# Designing a minibinder for tubulin-specific chaperone A

The target is tubulin-specific chaperone A from Apatococcus, possibly just one domain of it. The site is a largely helical surface where charged side chains surround small hydrophobic patches, and a 64-residue minibinder meets it mainly through its first and third helices.

Target sequence: MSDITRQLKIKTGSVKRLCKELIMYRKEQLQHEKKLQQMKLAGAEPHQLKHQENVVAEATAVVPDTRERLETASLELEGLITAAKEGPELSAARDSLQQAATALEPEQ

Starting binder: SQREAFRESIQQELYQEAKSLIEKIAKEGKGTPEQIKQYKEMLPKARRDEDYDALMLILLAALS

Modelled complex:
């Protein structure tokens, strides 16, 4: 296995893992936001609302960090592709970059 | 939290993959005792840093 092929395999794995992380963290963020709205409608006490607002803030902050890491890994993988030969590792790398592009799109 | 559990499962999978490669290198005689010791010392560092890329590159090259 060539050095470029090894780097393709490793970075493809990183991109795929970061895609899964981004999707999971956005889902968790939305769940906490929905809980906060439900608590407001139910007339929850100010201390309970403050705590849930902090939970939402923590879940919100992790999303841009994960997005930035995915963007960085994707750029590194794009660079490797330009030096790579055709093969299953290159095909997997291209598939992972398409997956990343989808994960990075805003949801409507 | 689901986020913490998911993150831990990712780290455990990467740790076991790297550990398995080190064991394979040793079993196949593809590393000196000093190299195997070095790889084993890199495992906990990679887990602490949550970054296995350099270790994996080294291990895959050793198996080639």
């Amino acid at each position: 296995m060539s050095d470029i092929t090894r780097q393709l395999k490793i970075k493809t794995g990183s991109v795929k893992r970061l895609c899964k992380e981004l999707i999971m963290y956005r889902k968790e963020q939305l769940q906490h936001e929905k809980k906060l709205q439900q608590m407001k409608l139910a007339g929850a006490e100010p201390h309970q609302l403050k705590h849930q607002e902090n939970v939402v803030a923590e879940a919100t902050a992790v999303v841009p960090d994960t997005r930035e890491r995915l963007e960085t890994a994707s750029l590194e993988l794009e660079g490797l592709i330009t030096a790579a030969k055709e093969g299953p590792e290159l095909s997997a790398a291209r598939d992972s970059l398409q997956q990343a592009a989808t994960a990075l799109e805003p949801e409507q | 939290s689901q986020r913490e559990a998911f993150r831990e499962s990712i780290q455990q999978e990467l740790y076991q993959e790297a550990k398995s490669l080190i064991e394979k290198i040793a079993k196949e005689g593809k590393g000196t005792p000093e190299q195997i010791k070095q790889y084993k010392e890199m495992l906990p560092k990679a887990r602490r840093d949550e970054d296995y890329d350099a270790l994996m590159l080294i291990l895959l090259a050793a198996l080639s």

All structures and binding outcomes here are computed, and none has been measured. Each variant is made from, and compared with, the best design so far, called the parent sequence.

## D53T

Binder D53, in helix 3, rests against target I10, forms a salt bridge with K11 and hydrogen-bonds to S14. Which word fits the predicted binding of D53T, stronger or weaker?

Stronger, so D53T is carried forward. Threonine keeps only the I10 contact, but binder D49 now hydrogen-bonds to target S14 and pairs with R17. That neighboring aspartate may more than make up for the lost charge.

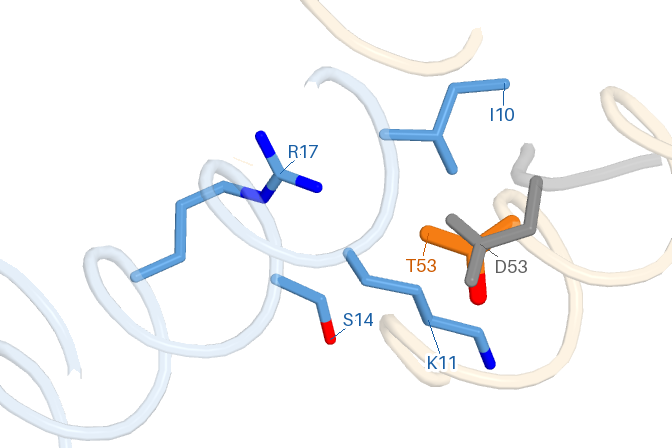
D53T is shown with target I10, K11, S14 and R17, with the old side chain gray, the new one orange and the target's residues blue. Here and below, any dashes link polar atoms that lie close in one sampled model; the description keeps to bonds found in a majority of the models.

## Q2E/F6L/I58T

Binder Q2 and I58 have no lasting contact with the target, while F6, in helix 1, lies against target K20, E21 and M24. Is Q2E/F6L/I58T harmful or helpful?

Helpful, according to the prediction, and all three substitutions join the parent sequence. Binder E2 rests on target M24 and makes a backbone hydrogen bond to E28, despite their like charges. L6 covers the same residues as the phenylalanine, and T58 stays off the interface. The added contacts are a plausible cause, but no single substitution can take the credit.

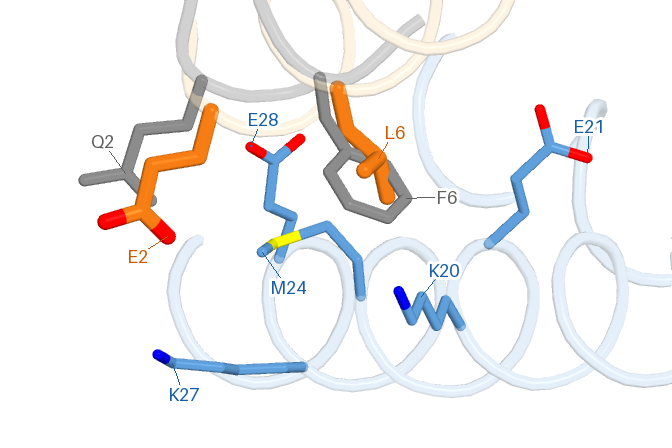
Q2E and F6L are shown with target K20, E21, M24, K27 and E28.

## R48N

Binder R48, in a loop, forms a salt bridge with target D65 and leans on the similarly charged R69. Would you regret ordering R48N?

Probably, as predicted binding gets worse. Asparagine is short and neutral, and it makes no sustained target contact. Losing the D65 pairing likely costs more than is gained by removing the repulsion from R69.

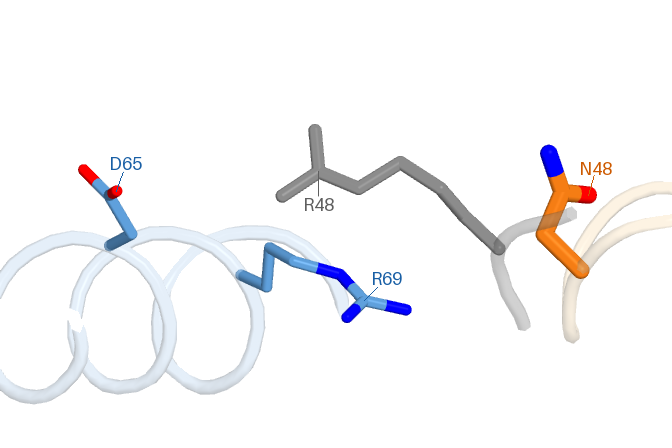
R48N is shown with target D65 and R69.

## R3K/L6M/L60K

In helix 1, binder R3 rests on target Y25, makes a backbone hydrogen bond to E28 and forms salt bridges with E28 and E58, while L6 covers K20, E21 and M24. Binder L60, in helix 3, lies against target R6 and I10. Would R3K/L6M/L60K bind more weakly than the parent sequence, or more strongly?

Far more weakly, by the prediction, and the binder cannot be placed reliably. Lysine at 3 lacks arginine's broad hydrogen-bonding head, and lysine at 60 brings positive charge near target R6. Either could matter, as could the methionine, but their effects cannot be separated.

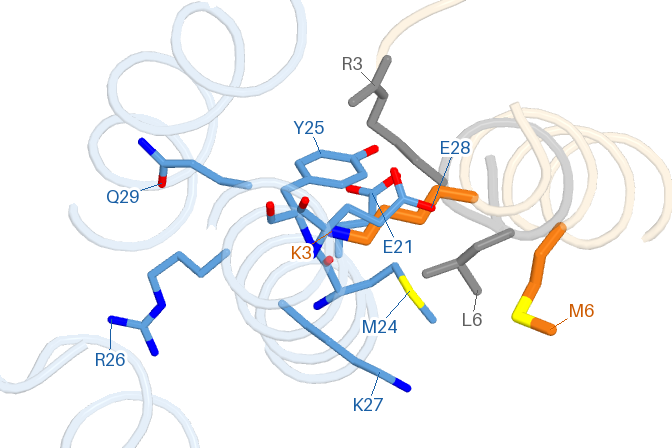
R3K and L6M, laid onto the parent's pose, are shown with target E21, M24, Y25 and E28.

## A61F

Binder A61, late in helix 3, just grazes target R6. How does A61F change binding?

It erodes predicted binding. An aromatic ring can stack on an arginine, but F61 finds no stable target contact. The geometry here seems to suit the small side chain better.

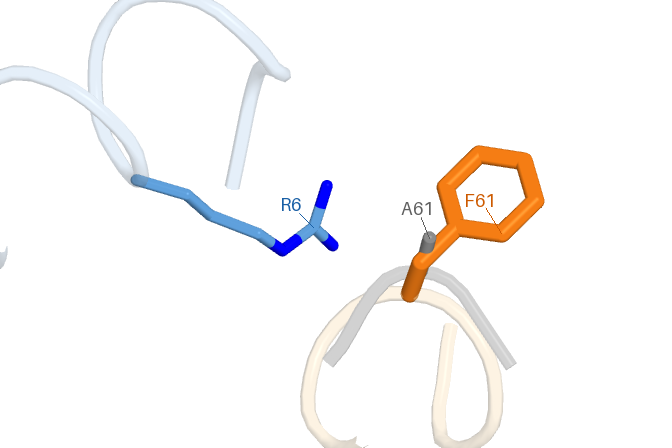
A61F is shown with target R6.

## L57K

Binder L57, in helix 3, nestles among target R6, Q7 and I10. Is the modelled binding of L57K stronger or weaker?

Much weaker. The lysine only brushes Q7, and binder M56 also loses its hold on target I10. A positive charge probably fits poorly between a hydrophobic isoleucine and an arginine, and the disturbance spreads to the neighboring residue.

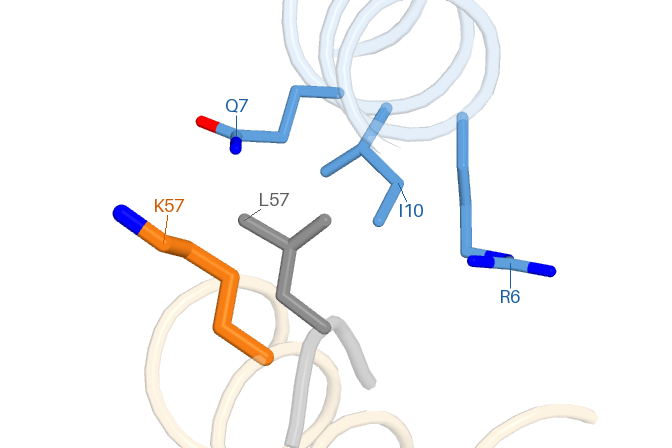
L57K is shown with target R6, Q7 and I10.

## D49H

Binder D49, early in helix 3, touches and hydrogen-bonds to target S14 and forms a salt bridge with R17. Does D49H help or harm?

It harms predicted binding severely, leaving no trustworthy model of the complex. Histidine is bulkier and lacks the negative charge, so the loss of the R17 salt bridge is a likely cause.

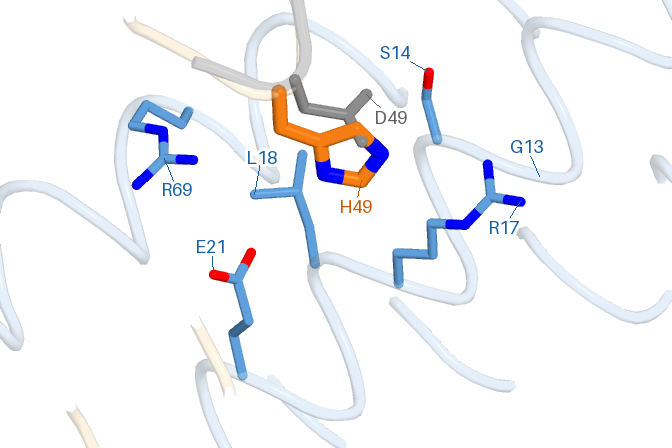
D49H is shown with target S14, R17, E21 and R69.

## S1E

Binder S1, at the start of the chain, makes only glancing contact with target E28. Is S1E an order you would regret?

Probably, since computed binding declines. The glutamate has no persistent target contact. Repulsion from target E28 is possible, though so marginal a contact explains little.

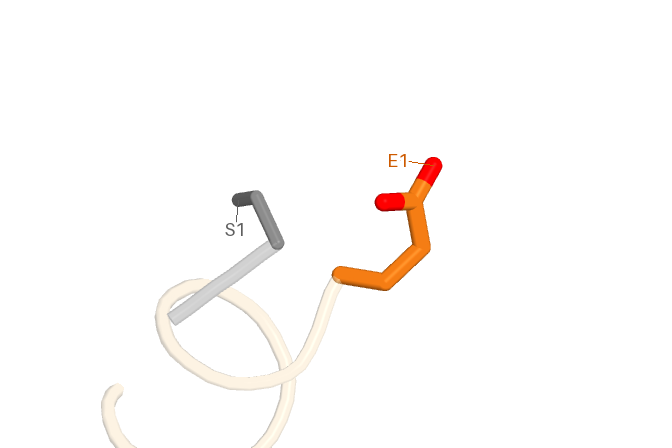
S1E is shown with the old binder laid onto the new pose and no target residue close enough to draw.

## E50R

Binder E50, in helix 3, forms a salt bridge with target R69. Would E50R bind more weakly or more strongly than its parent?

The prediction is far weaker binding, with no dependable arrangement of the two chains. Reversing the charge presumably turns attraction to R69 into repulsion.

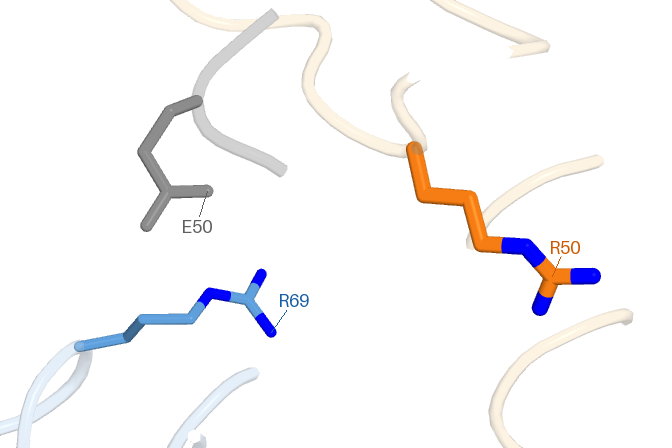
E50R, laid onto the parent's pose, is shown with target R69.

## E2I

Binder E2 lies against target M24, and its backbone hydrogen-bonds to E28, whose negative charge is close to its own. What does E2I do to binding?

It sharply erodes predicted binding, and the binder's position becomes uncertain. Removing a like charge and offering M24 a hydrophobic partner sounds attractive, so the contacts alone do not explain this. Glutamate often stabilizes the first turn of a helix, and the branched isoleucine may hold that backbone less well.

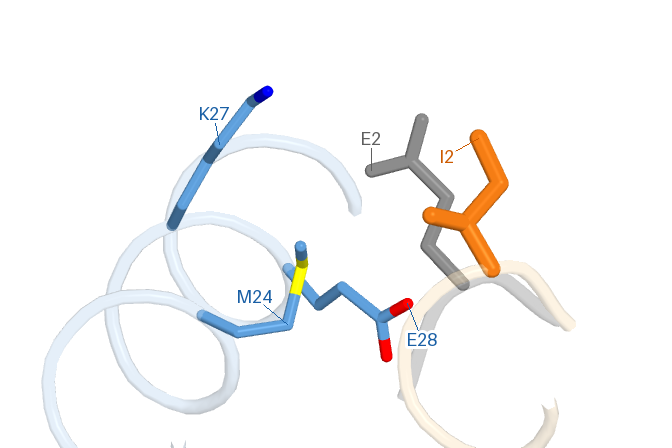
E2I, laid onto the parent's pose, is shown with target M24, K27 and E28.

## L14F

Binder L14, in helix 1, rests against target R17. Which describes the expected binding of L14F, stronger or weaker?

Weaker, by a wide margin. F14 fails to keep hold of the target, and the interface rearranges. Binder Y52 now meets target R17, and binder E13 and E17 pair with target K20 and K9 respectively, while binder R48 leaves D65 and R69. The ring may be too large for the leucine's space, and the new salt bridges do not appear to compensate.

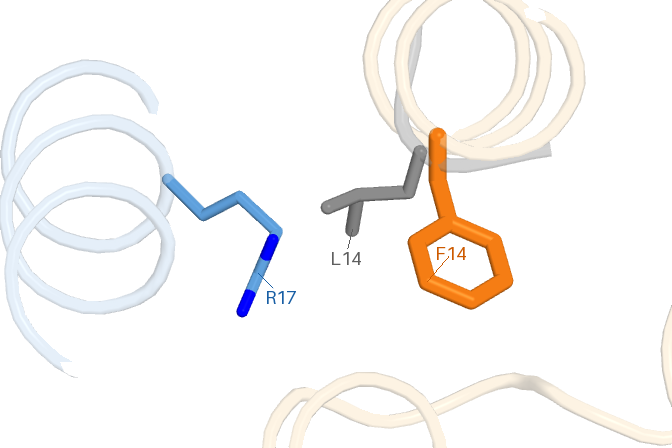
L14F is shown with target R17, with the old binder laid onto the new pose.

## R48E

In the parent sequence, binder R48 still pairs with target D65 and lies against R69. Is R48E harmful or helpful?

Very harmful in the prediction, which yields no credible binding arrangement. Glutamate might attract R69, but it would also repel D65. Since neutral asparagine costs less, the negative charge itself seems unwelcome here.

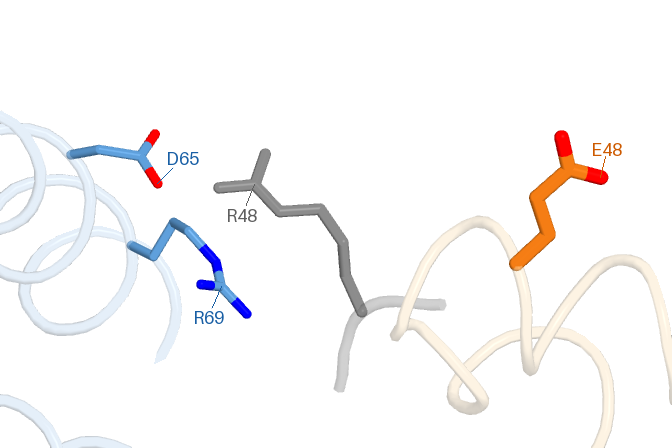
R48E, laid onto the parent's pose, is shown with target D65 and R69.

## L6V

Binder L6 spans target K20, E21 and M24. Would ordering L6V be cause for regret?

Probably, because modelled binding drops. Valine retains only a light touch on M24. It seems too short to cover a patch that both leucine and phenylalanine reach.

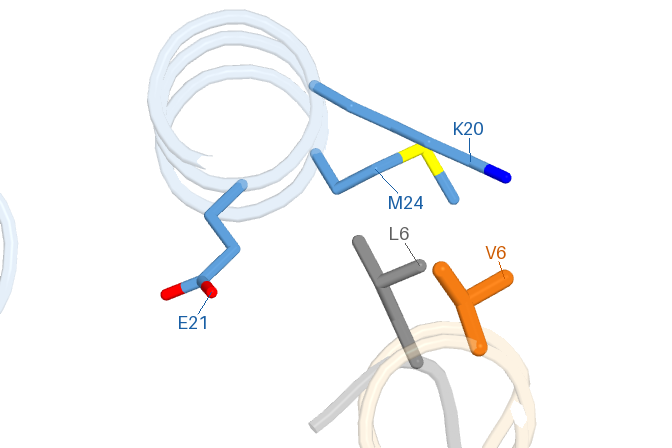
L6V is shown with target K20, E21 and M24.

## L14K

Binder L14 still sits against target R17. Would L14K bind more weakly than the parent sequence, or more strongly?

Much more weakly, the prediction suggests, and the complex cannot be modelled with confidence. Lysine gives up leucine's compact hydrophobic shape and would put a positive charge beside the arginine, and both changes may contribute.

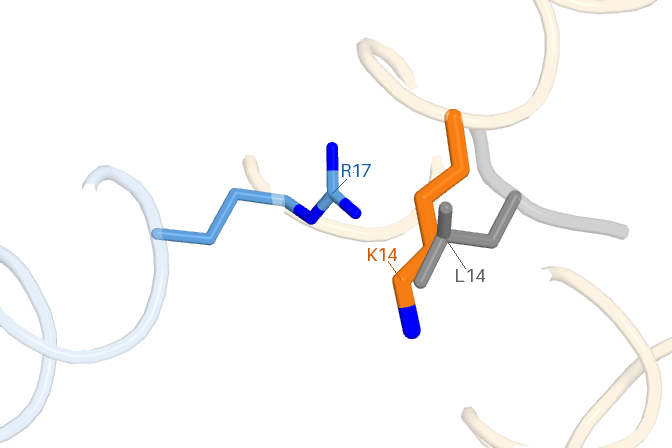
L14K is shown with target R17.

## T53D

Binder T53 touches only target I10, and T53D restores the starting residue. How does it change binding?

It greatly boosts predicted binding, and this variant becomes the parent sequence. D53 keeps the I10 contact and now forms a salt bridge with target R17, whereas its original partner was K11. Binder R7 rests on and pairs with target E21, binder D49 comes near that same glutamate, and binder R48 lets go of D65 and R69.

Threonine is favored in the starting design, and aspartate once Q2E/F6L/I58T is present. Those substitutions may let the binder settle slightly differently, so that D49 and D53 can share target R17. A substitution's value can depend on the sequence around it.

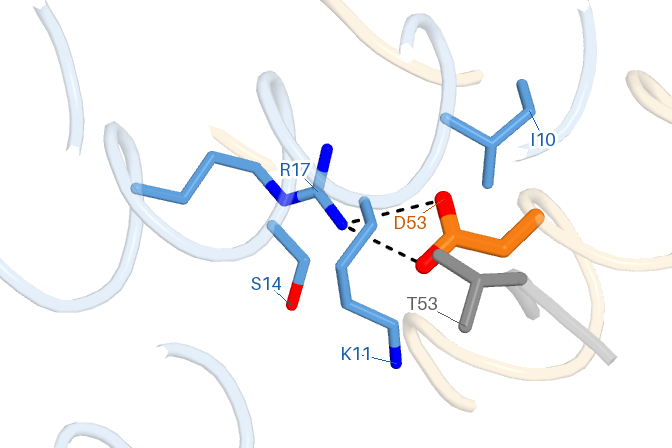
T53D is shown with target I10, K11, S14 and R17.

## L14E

In the new parent sequence, binder L14 again lies against target R17. Is predicted binding stronger or weaker with L14E?

Far weaker, with no reliable placement of the binder. A salt bridge to R17 looks possible on paper, but glutamate fares badly, as do lysine and phenylalanine. Together they suggest that this position depends on leucine's size and hydrophobicity.

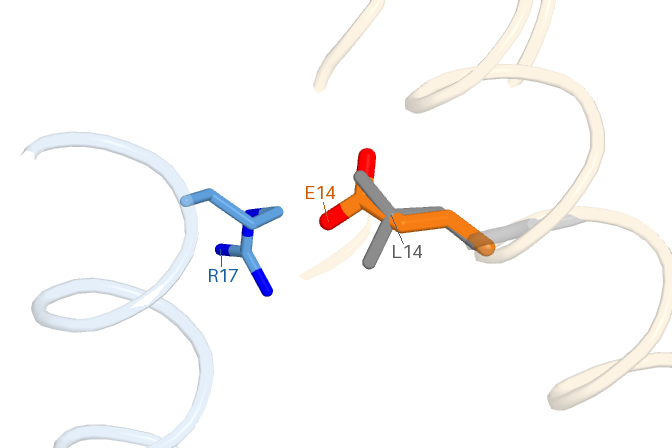
L14E, laid onto the parent's pose, is shown with target R17.

## R7Y/A61Q/S64Y

Binder R7 rests on target E21 and forms a salt bridge with it. Binder A61 touches target R6, and the terminal S64 hydrogen-bonds to R6 and the backbone of M1. Does R7Y/A61Q/S64Y harm or help?

It does great harm to computed binding, and no convincing complex emerges. The variant removes the charge that pairs with target E21 and enlarges two small residues beside target R6. Any of the three substitutions could be responsible.

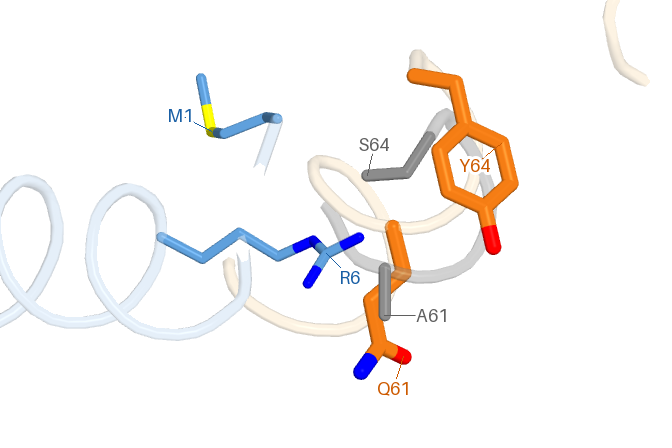
A61Q and S64Y are shown with target M1 and R6.

## L57I

Binder L57 contacts target R6, Q7 and I10. Would you regret ordering L57I?

Probably, as predicted binding weakens. Isoleucine keeps only the I10 contact. Elsewhere, binder R3 gains contact with target V62, and binder R7 no longer rests on E21. Staying hydrophobic costs less than the earlier lysine, but leucine's branching, farther from the backbone, seems necessary to reach R6 and Q7.

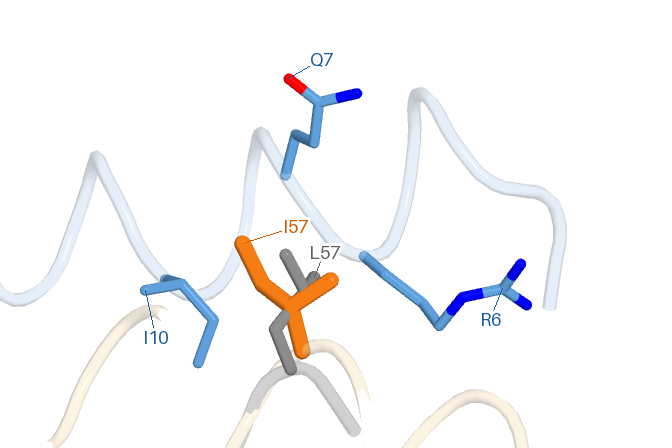
L57I is shown with target R6, Q7 and I10.

## What this target wants from a binder

The best design overall is the T53D variant, which differs from the start only by Q2E/F6L/I58T. Its predicted binding is far better than the starting design's, and its interface is modelled with confidence.

Final binder: SEREALRESIQQELYQEAKSLIEKIAKEGKGTPEQIKQYKEMLPKARRDEDYDALMLTLLAALS

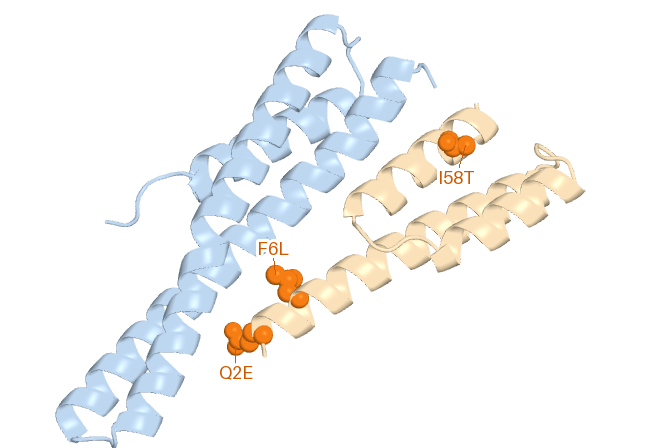
The whole final complex is shown with the target pale blue, the binder pale orange and the side chains that differ from the start as orange spheres.

On binder helix 1, the predictions favor glutamate at 2 and leucine at 6 against target M24, with arginine at 3 facing Y25, E28 and E58 and arginine at 7 facing E21. Neither arginine is tested alone. Binder I10 and L14 supply hydrophobic contact with target R17, and position 14 tolerates none of the replacements tried.

On helix 3, they favor aspartates at 49 and 53 to pair with target R17, and hydrophobic M56, L57 and L60 around target I10, with leucine's particular shape at 57. Small residues at 61 and 64 appear to suit target R6.

The predictions argue against charge at 14, lysine at 57, aromatic bulk at 14 or 61, side chains that branch close to the backbone at 2, 6 or 57, histidine at 49 and glutamate at 1. Binder R48 and E50 also look best left alone, although that evidence comes from an earlier parent sequence and neither holds a steady contact in the final interface.